Interviewer: The target is a Pseudomonas phage tail assembly protein: MPSWLSVTTDQAVVTLTCPSEINGVSVDKLPLRSPTVGDVRAANRDAAGDAEQRELVLFASLAGAPIADLEGLKLVDFNRLQAGYFRMDQDDGI

The starting binder is a nanobody: QVQLQESGGGLVQAGGSLRLSCAASGHTFSIKVIGWFRQAPGKEREFVGAILWSRGYTSYADSVKDRFTISRDNAKNTVYLEMNNLKPEDTAVYYCAAMAFLAGSIRRPSEYDYWGQGTQVTVSS

Predicted starting complex, target first:
């Protein structure tokens, strides 16, 4: 597990390379909660079939933040969120 | 657009090993995940494993973990599936697939945007 990533059954917490404004607050860590089937379905409806938009809608929902705040992240930090998401969608440890 | 081509399939005895390759071409910068799936006759496509393109993190189905390894050669835009201690139940057509956006489960075939043609793996007893 890299030093900037902490994954549990309930969430992935990503340490950002650069503090970013999320919900009006400067944060250096961003939690993504573990997605449910409902989260994925809601993101699909909201994105109207656009897979890139669906990713942004989904990640914004998991982070509890508006899409615009995620669009303000450095690309390297968004890539860290993607790694956290991938790790949460990994084997459930059975 | 991304094109994927599997190779390396064949006939192998139980307990043997085989390495499959998945060569990616086209707009490979858009790839986020490469997944391996397999389909036995009369069954649905089954998740085998996946690799995160950017960092090399891997995830495996329980049925194949400890026996299968996914790796990437960044210089060749190629992903490998190393299959060890093969069993007759591993007999299937193996597919590689690419996901451009992490917009759903890495384990679901419907979330993958691009697919290879498949390569047959047959494990004899």
């Amino acid at each position: 597990m890299p030093s900037w990533l902490s994954v549990t059954t309930d969430q992935a917490v990503v340490t950002l390379t650069c503090p970013s404004e999320i919900n009006g607050v400067s944060v250096d860590k961003l939690p993504l909660r573990s997605p449910t089937v409902g989260d994925v379905r809601a993101a699909n409806r909201d994105a109207a079939g656009d897979a890139e938009q669906r990713e942004l809608v989904l990640f914004a929902s998991l982070a509890g933040a508006p899409i615009a705040d995620l669009e303000g992240l450095k690309l390297v930090d968004f890539n860290r969120l993607q790694a956290g998401y991938f790790r949460m969608d990994q084997d459930d440890g059975i | 657009q991304v094109q994927l081509q599997e190779s390396g399939g064949g006939l192998v005895q139980a307990g043997g090993s085989l390495r499959l390759s998945c060569a990616a071409s086209g707009h490979t910068f858009s790839i986020k995940v490469i997944g391996w799936f397999r389909q036995a006759p009369g069954k649905e496509r089954e998740f085998v494993g996946a690799i995160l393109w950017s960092r090399g993190y891997t995830s495996y189905a329980d049925s194949v973990k400890d026996r299968f390894t996914i790796s990437r050669d960044n210089a060749k835009n190629t992903v490998y599936l190393e299959m060890n201690n093969l069993k007759p139940e591993d007999t299937a057509v193996y597919y590689c697939a690419a996901m451009a956006f992490l917009a759903g489960s890495i384990r679901r075939p419907s979330e993958y945007d691009y697919w290879g043609q498949g390569t047959q793996v047959t494990v004899s007893s």

Where do they meet?

Designer: Mostly on the target's helices. With each chain numbered sequentially, the binder's CDR2 loop covers target Ala83 and Phe86, while CDR3 reaches from target Ala51, Arg54 and Glu55 across to Tyr85 and Asp89. All structures and outcomes here are computed, with no assay behind them.

Interviewer: The first round pairs two binder swaps, Phe101Leu and Gly104Gln. Does the variant lose affinity?

Designer: Yes, the predicted loss is large, and no reliable complex emerges. Phe101 normally lies against target Ala51, Glu52 and Glu55, and the Gly104 backbone hydrogen-bonds to target Tyr85. Losing the ring or crowding the glycine's space could be responsible. The start remains the running best.

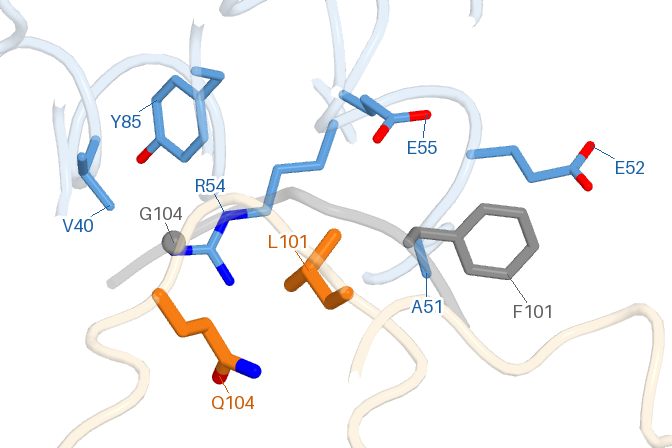
Phe101Leu and Gly104Gln near target Ala51, Glu55 and Tyr85, with old side chains gray, new ones orange and target residues blue. Throughout, dashed lines are the polar contacts of just the one model drawn; only those that persist from model to model count as bonds in the text.

Interviewer: Good or bad for binding: Tyr57Met?

Designer: Good, by prediction, so it is carried forward. In CDR2, methionine keeps tyrosine's contacts with target Pro2, Ala83 and Phe86 but drops Arg87. Binder Arg107 also gains a salt bridge to target Asp91. A flexible, nonpolar chain may fit this hydrophobic patch more comfortably.

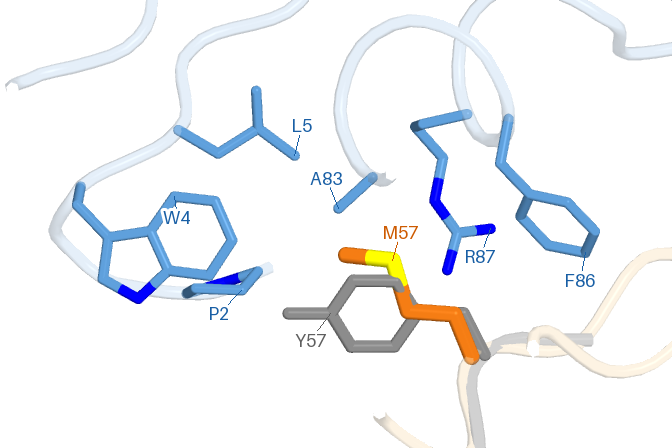
Tyr57Met beside target Pro2, Ala83, Phe86 and Arg87.

Interviewer: How do Thr58Glu and Gly104Leu together change affinity?

Designer: They probably lower it, and neither stays. Thr58 has a backbone hydrogen bond to target Arg87, whereas glutamate only grazes that area. Leu104 reaches target Val40 and Arg54 but loses glycine's bond to Tyr85. The added packing may not repay the lost hydrogen bonds.

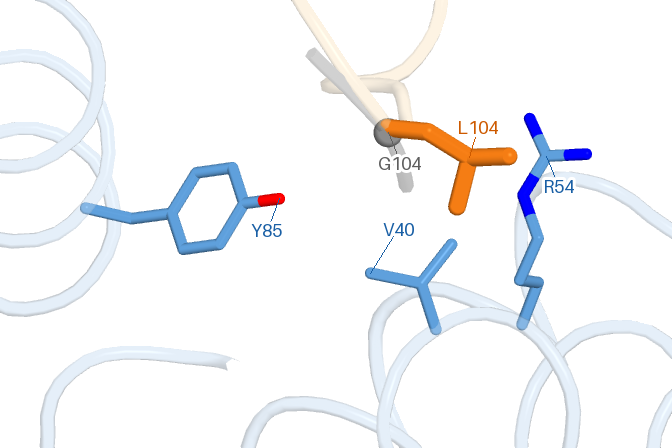
Gly104Leu with target Val40, Arg54 and Tyr85.

Interviewer: Does combining Thr58Ile, Phe101Trp and Leu102Phe cost affinity?

Designer: Yes, predicted affinity falls, so the running best stands. The backbone bond from position 58 moves from target Arg87 to Gln90. Trp101 loses touch with target Glu55, while Phe102 adds packing against Glu55 and Phe86. Binder Arg107 loses its salt bridge. Larger rings may shift CDR3, though no swap can be singled out.

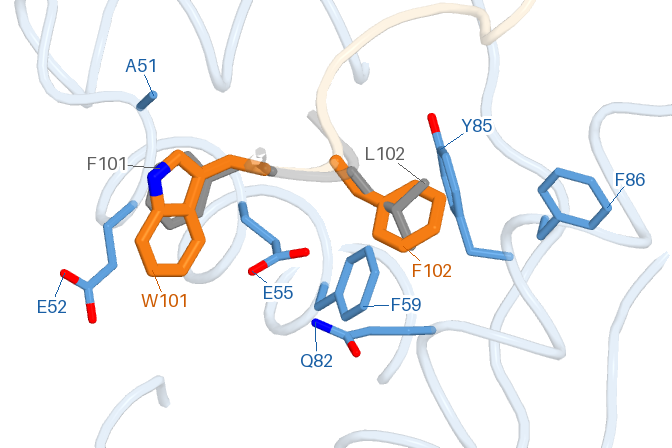
Leu102Phe and Phe101Trp among target Glu52, Glu55, Phe59 and Tyr85.

Interviewer: Are Ser59Ala and Leu102His good or bad together?

Designer: Very bad in the prediction, which finds no convincing arrangement, so both are dropped. Alanine lacks the hydroxyl Ser59 can offer target Gln90. Histidine brings a polar ring to where leucine nestles against target Phe59, Gln82 and Tyr85. Either change could matter.

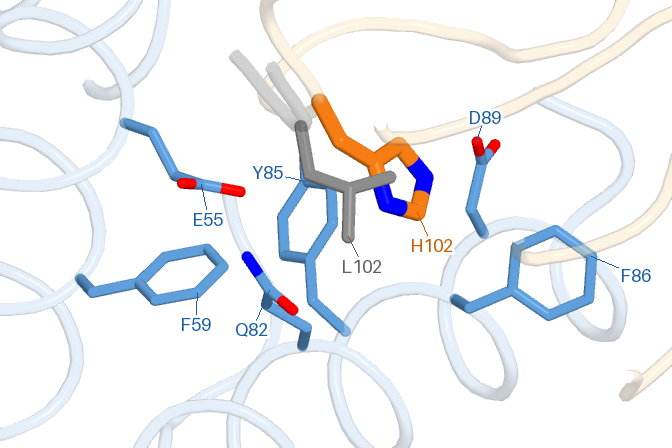
Leu102His near target Phe59, Gln82 and Tyr85.

Interviewer: What does Leu102Ala alone do to affinity?

Designer: It probably lowers it sharply, and leucine stays. The binder can no longer be placed with confidence. This design seems to depend on leucine's reach toward target Phe59 and Tyr85, which a methyl group cannot match.

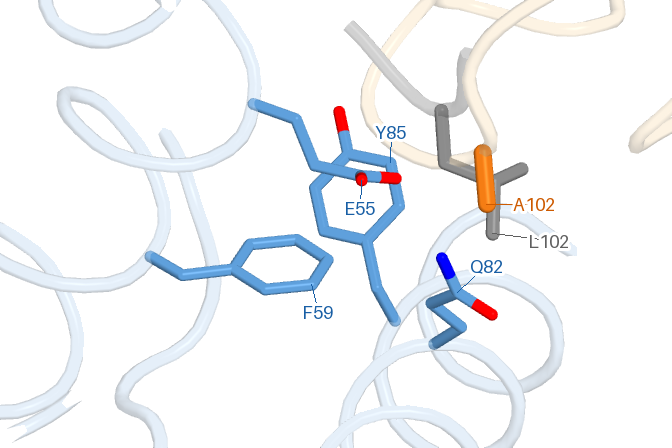
Leu102Ala with target Glu55, Phe59, Gln82 and Tyr85.

Interviewer: Does the Ala103Trp variant lose affinity?

Designer: No, predicted affinity is roughly preserved. Alanine in this CDR3 position touches target Arg54 and Glu55, with a backbone bond to Arg54. Tryptophan rests against target Val40 and Arg54 without that bond. The trade appears even, and the running best keeps alanine.

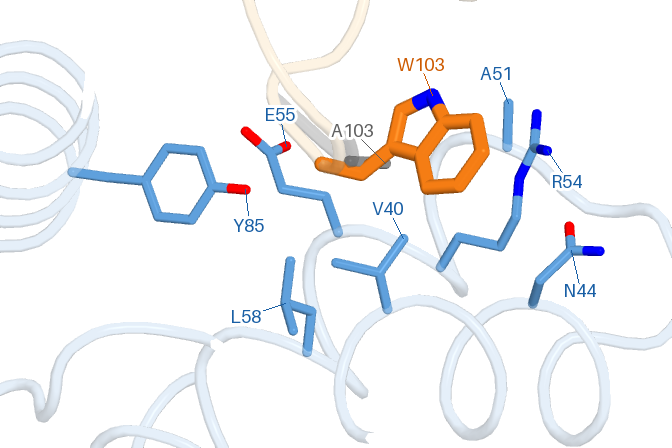
Ala103Trp beside target Val40, Arg54 and Glu55.

Interviewer: Good or bad for binding: Leu102Tyr?

Designer: Bad, with a large predicted drop and no dependable complex, so it is discarded. Tyrosine is longer and more rigid than leucine and ends in a hydroxyl. It may not fit the space by target Phe59 and Tyr85 while keeping the backbone bond to target Glu55.

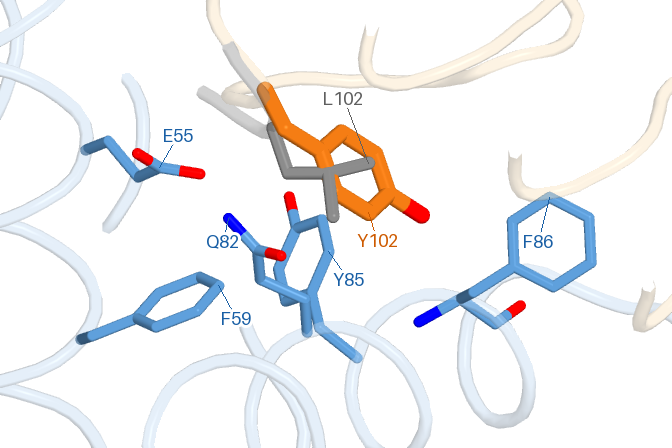
Leu102Tyr among target Glu55, Phe59, Tyr85 and Phe86.

Interviewer: How does Ser105His change affinity?

Designer: It probably lowers it, so serine stays in CDR3. Both residues hydrogen-bond to target Asp89, and histidine adds contact with target Val40. The contacts don't explain the decline.

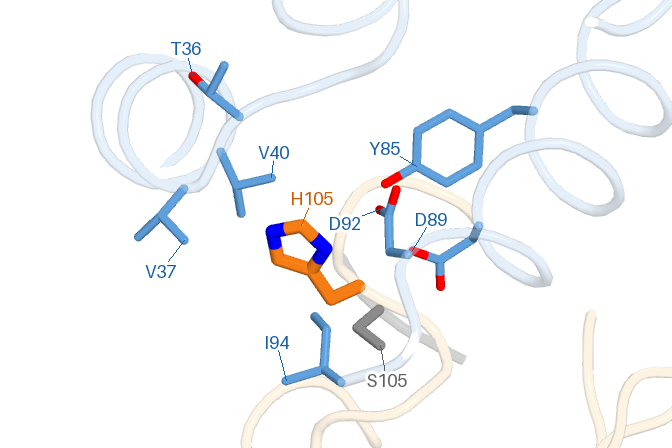
Ser105His near target Val40 and Asp89.

Interviewer: The next round combines Leu52His, Phe101Asn and Ala103Ile. Is affinity lost?

Designer: Yes, heavily in the prediction, with no credible binding mode, and none is kept. Histidine puts polarity where Leu52 covers target Ala83 and Phe86. Asparagine removes the ring beside target Ala51, and isoleucine adds bulk near target Arg54. Their effects can't be separated.

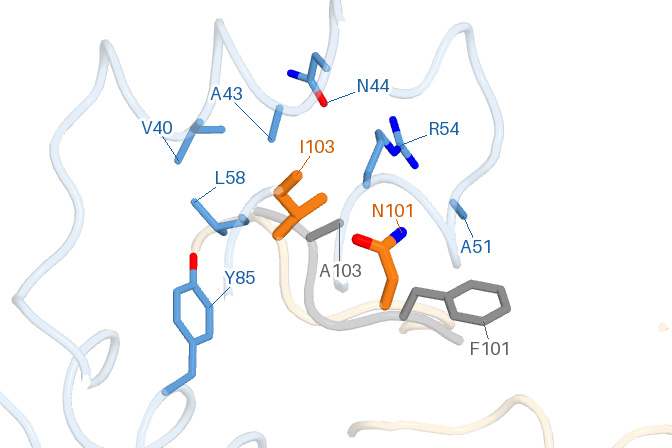
Ala103Ile and Phe101Asn with target Ala51, Arg54 and Leu58.

Interviewer: Is Arg107Lys good or bad?

Designer: Bad for predicted binding, so arginine stays. It lies along target Gln90 and Asp91 and forms a salt bridge with the latter. Lysine pairs with target Asp92 instead and loses that packing. Positive charge alone apparently doesn't reproduce the fit.

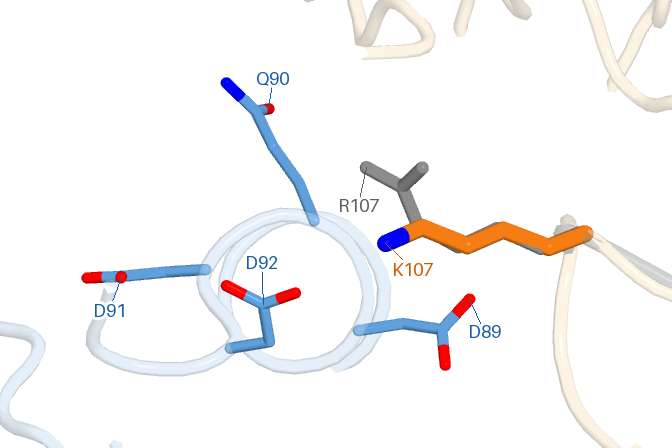
Arg107Lys beside target Gln90, Asp91 and Asp92.

Interviewer: How do Ile51Leu and Phe101His affect affinity?

Designer: They probably raise it, and both join the running best. Binder position 51 hardly meets target Phe86 with either residue. His101 leans on target Arg54, where phenylalanine lies on Ala51, Glu52 and Glu55. Binder Lys32, in CDR1, gains salt bridges to those two glutamates, and Met57 picks up target Arg87. The smaller ring may open the acidic patch to lysine, but neither swap is tested alone.

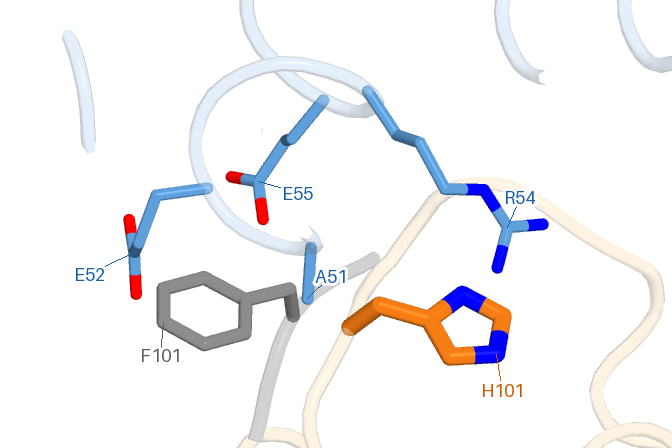
Phe101His with target Ala51, Glu52, Arg54 and Glu55.

Interviewer: Does the variant with Arg55Glu, Ala100Leu and Leu102Ala lose affinity?

Designer: No, it gains predicted affinity and becomes the running best. Binder position 55 still touches target Trp4 but no longer holds a positive charge near target Arg80. Leu100, like alanine, only brushes target Ala51. Ala102 keeps the backbone bond to target Glu55 and the contact with Gln82, giving up packing on Glu55 and Tyr85.

In CDR2, Leu52 now reaches target Gln82, and Ser54 hydrogen-bonds to it and meets target Asn79. Meanwhile the Lys32 salt bridges disappear, as does binder Val33's contact with target Phe86. Relieved repulsion and closer CDR2 packing may explain why Leu102Ala, so damaging alone in an earlier design, is tolerated here.

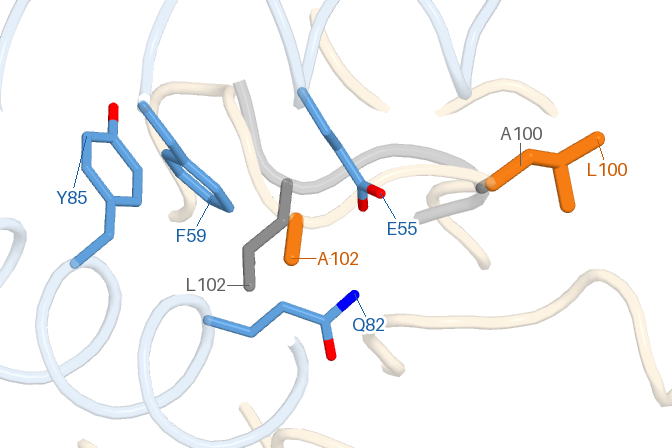
Leu102Ala and Ala100Leu with target Glu55, Phe59, Gln82 and Tyr85.

Interviewer: Good or bad for binding: Arg107Gln?

Designer: Neither, as predicted, and the running best is unchanged. By now Arg107 only skims target Asp89 and Gln90. Glutamine hydrogen-bonds to the backbone of target Gln90 and Ile94 and touches Gly93 and Ile94. Contacts at this possibly mobile chain end may be worth little.

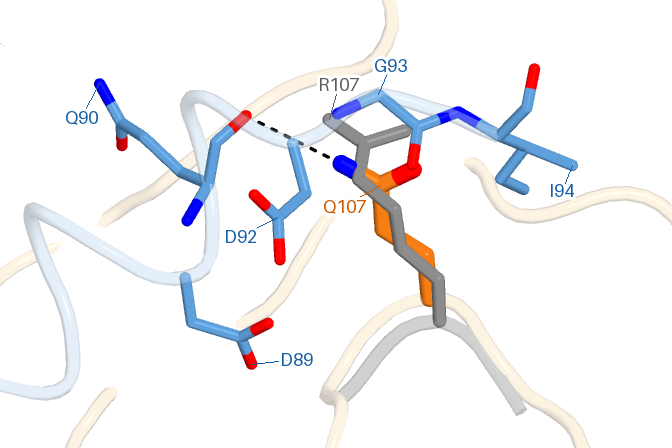
Arg107Gln near target Gln90, Gly93 and Ile94.

Interviewer: How does Leu52Arg change affinity?

Designer: It probably lowers it greatly, with no trustworthy complex, so leucine stays. Leu52 sits against target Gln82, Ala83 and Phe86. Arginine would likely bury a charge on that largely nonpolar surface.

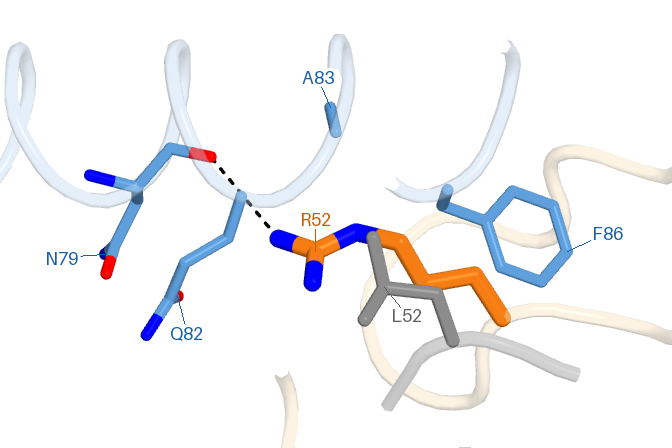
Leu52Arg beside target Gln82, Ala83 and Phe86.

Interviewer: Do Ser54Tyr, Ser59Tyr and Ala102His together cost affinity?

Designer: Yes, the predicted loss is severe, the binder's placement becomes uncertain, and all are set aside. The serines hydrogen-bond to target Gln82 and Gln90 respectively, and Ala102 also touches Gln82. Rings replacing these small residues could crowd the interface. Histidine at 102 features in two large losses, but never alone.

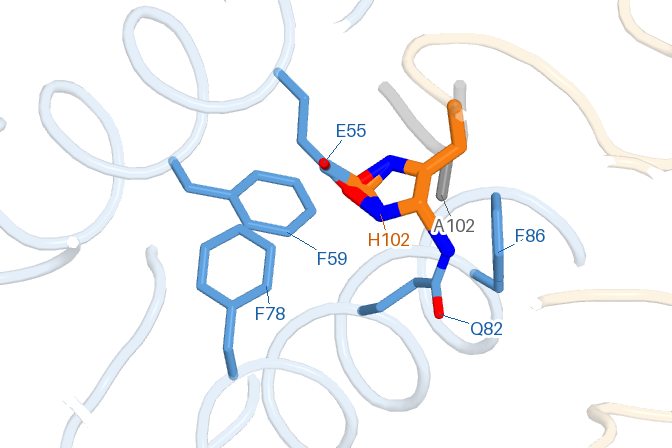
Ala102His with target Glu55, Phe59 and Gln82.

Interviewer: Which design comes out best overall?

Designer: The one carrying Ile51Leu, Arg55Glu, Tyr57Met, Ala100Leu, Phe101His and Leu102Ala: QVQLQESGGGLVQAGGSLRLSCAASGHTFSIKVIGWFRQAPGKEREFVGALLWSEGMTSYADSVKDRFTISRDNAKNTVYLEMNNLKPEDTAVYYCAAMLHAAGSIRRPSEYDYWGQGTQVTVSS

It is predicted to bind far better than the start, with a confidently modelled interface.

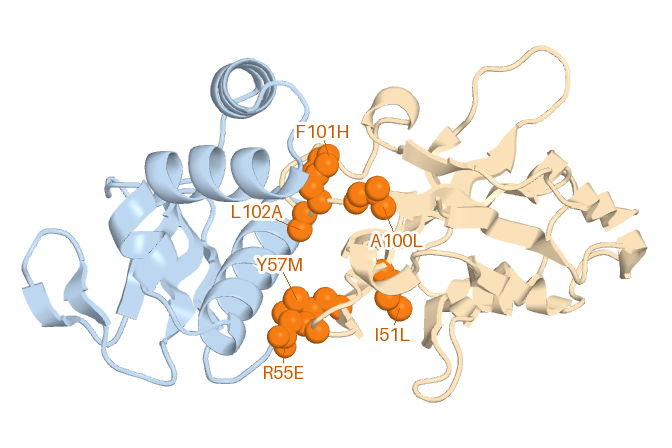
The final complex, with the target pale blue, the binder pale orange and side chains that differ from the start as orange spheres.

Interviewer: So what does this target want from a binder?

Designer: The predictions favor nonpolar cover for target Phe86, supplied by binder Ala50, Leu52, Met57 and Ile106. Around it, small polar Ser54 and Ser59 hydrogen-bond to target Gln82 and Gln90. The CDR3 backbone at Ala102, Ala103, Gly104 and Ile106 bonds to target Glu55, Arg54, Tyr85 and Asp89 respectively, and binder Glu111 pairs with target Arg54. Histidine at binder 101 and glutamate at binder 55 are favored too, though only as parts of combined swaps.

On the binder, the predictions argue against arginine at 52, histidine at 105, lysine at 107 and tyrosine at 102. Less directly, they discourage other rings at 102 and replacing Gly104. Alanine at 102 suits only some surroundings, and extra bulk shows no predicted benefit where it costs a backbone hydrogen bond.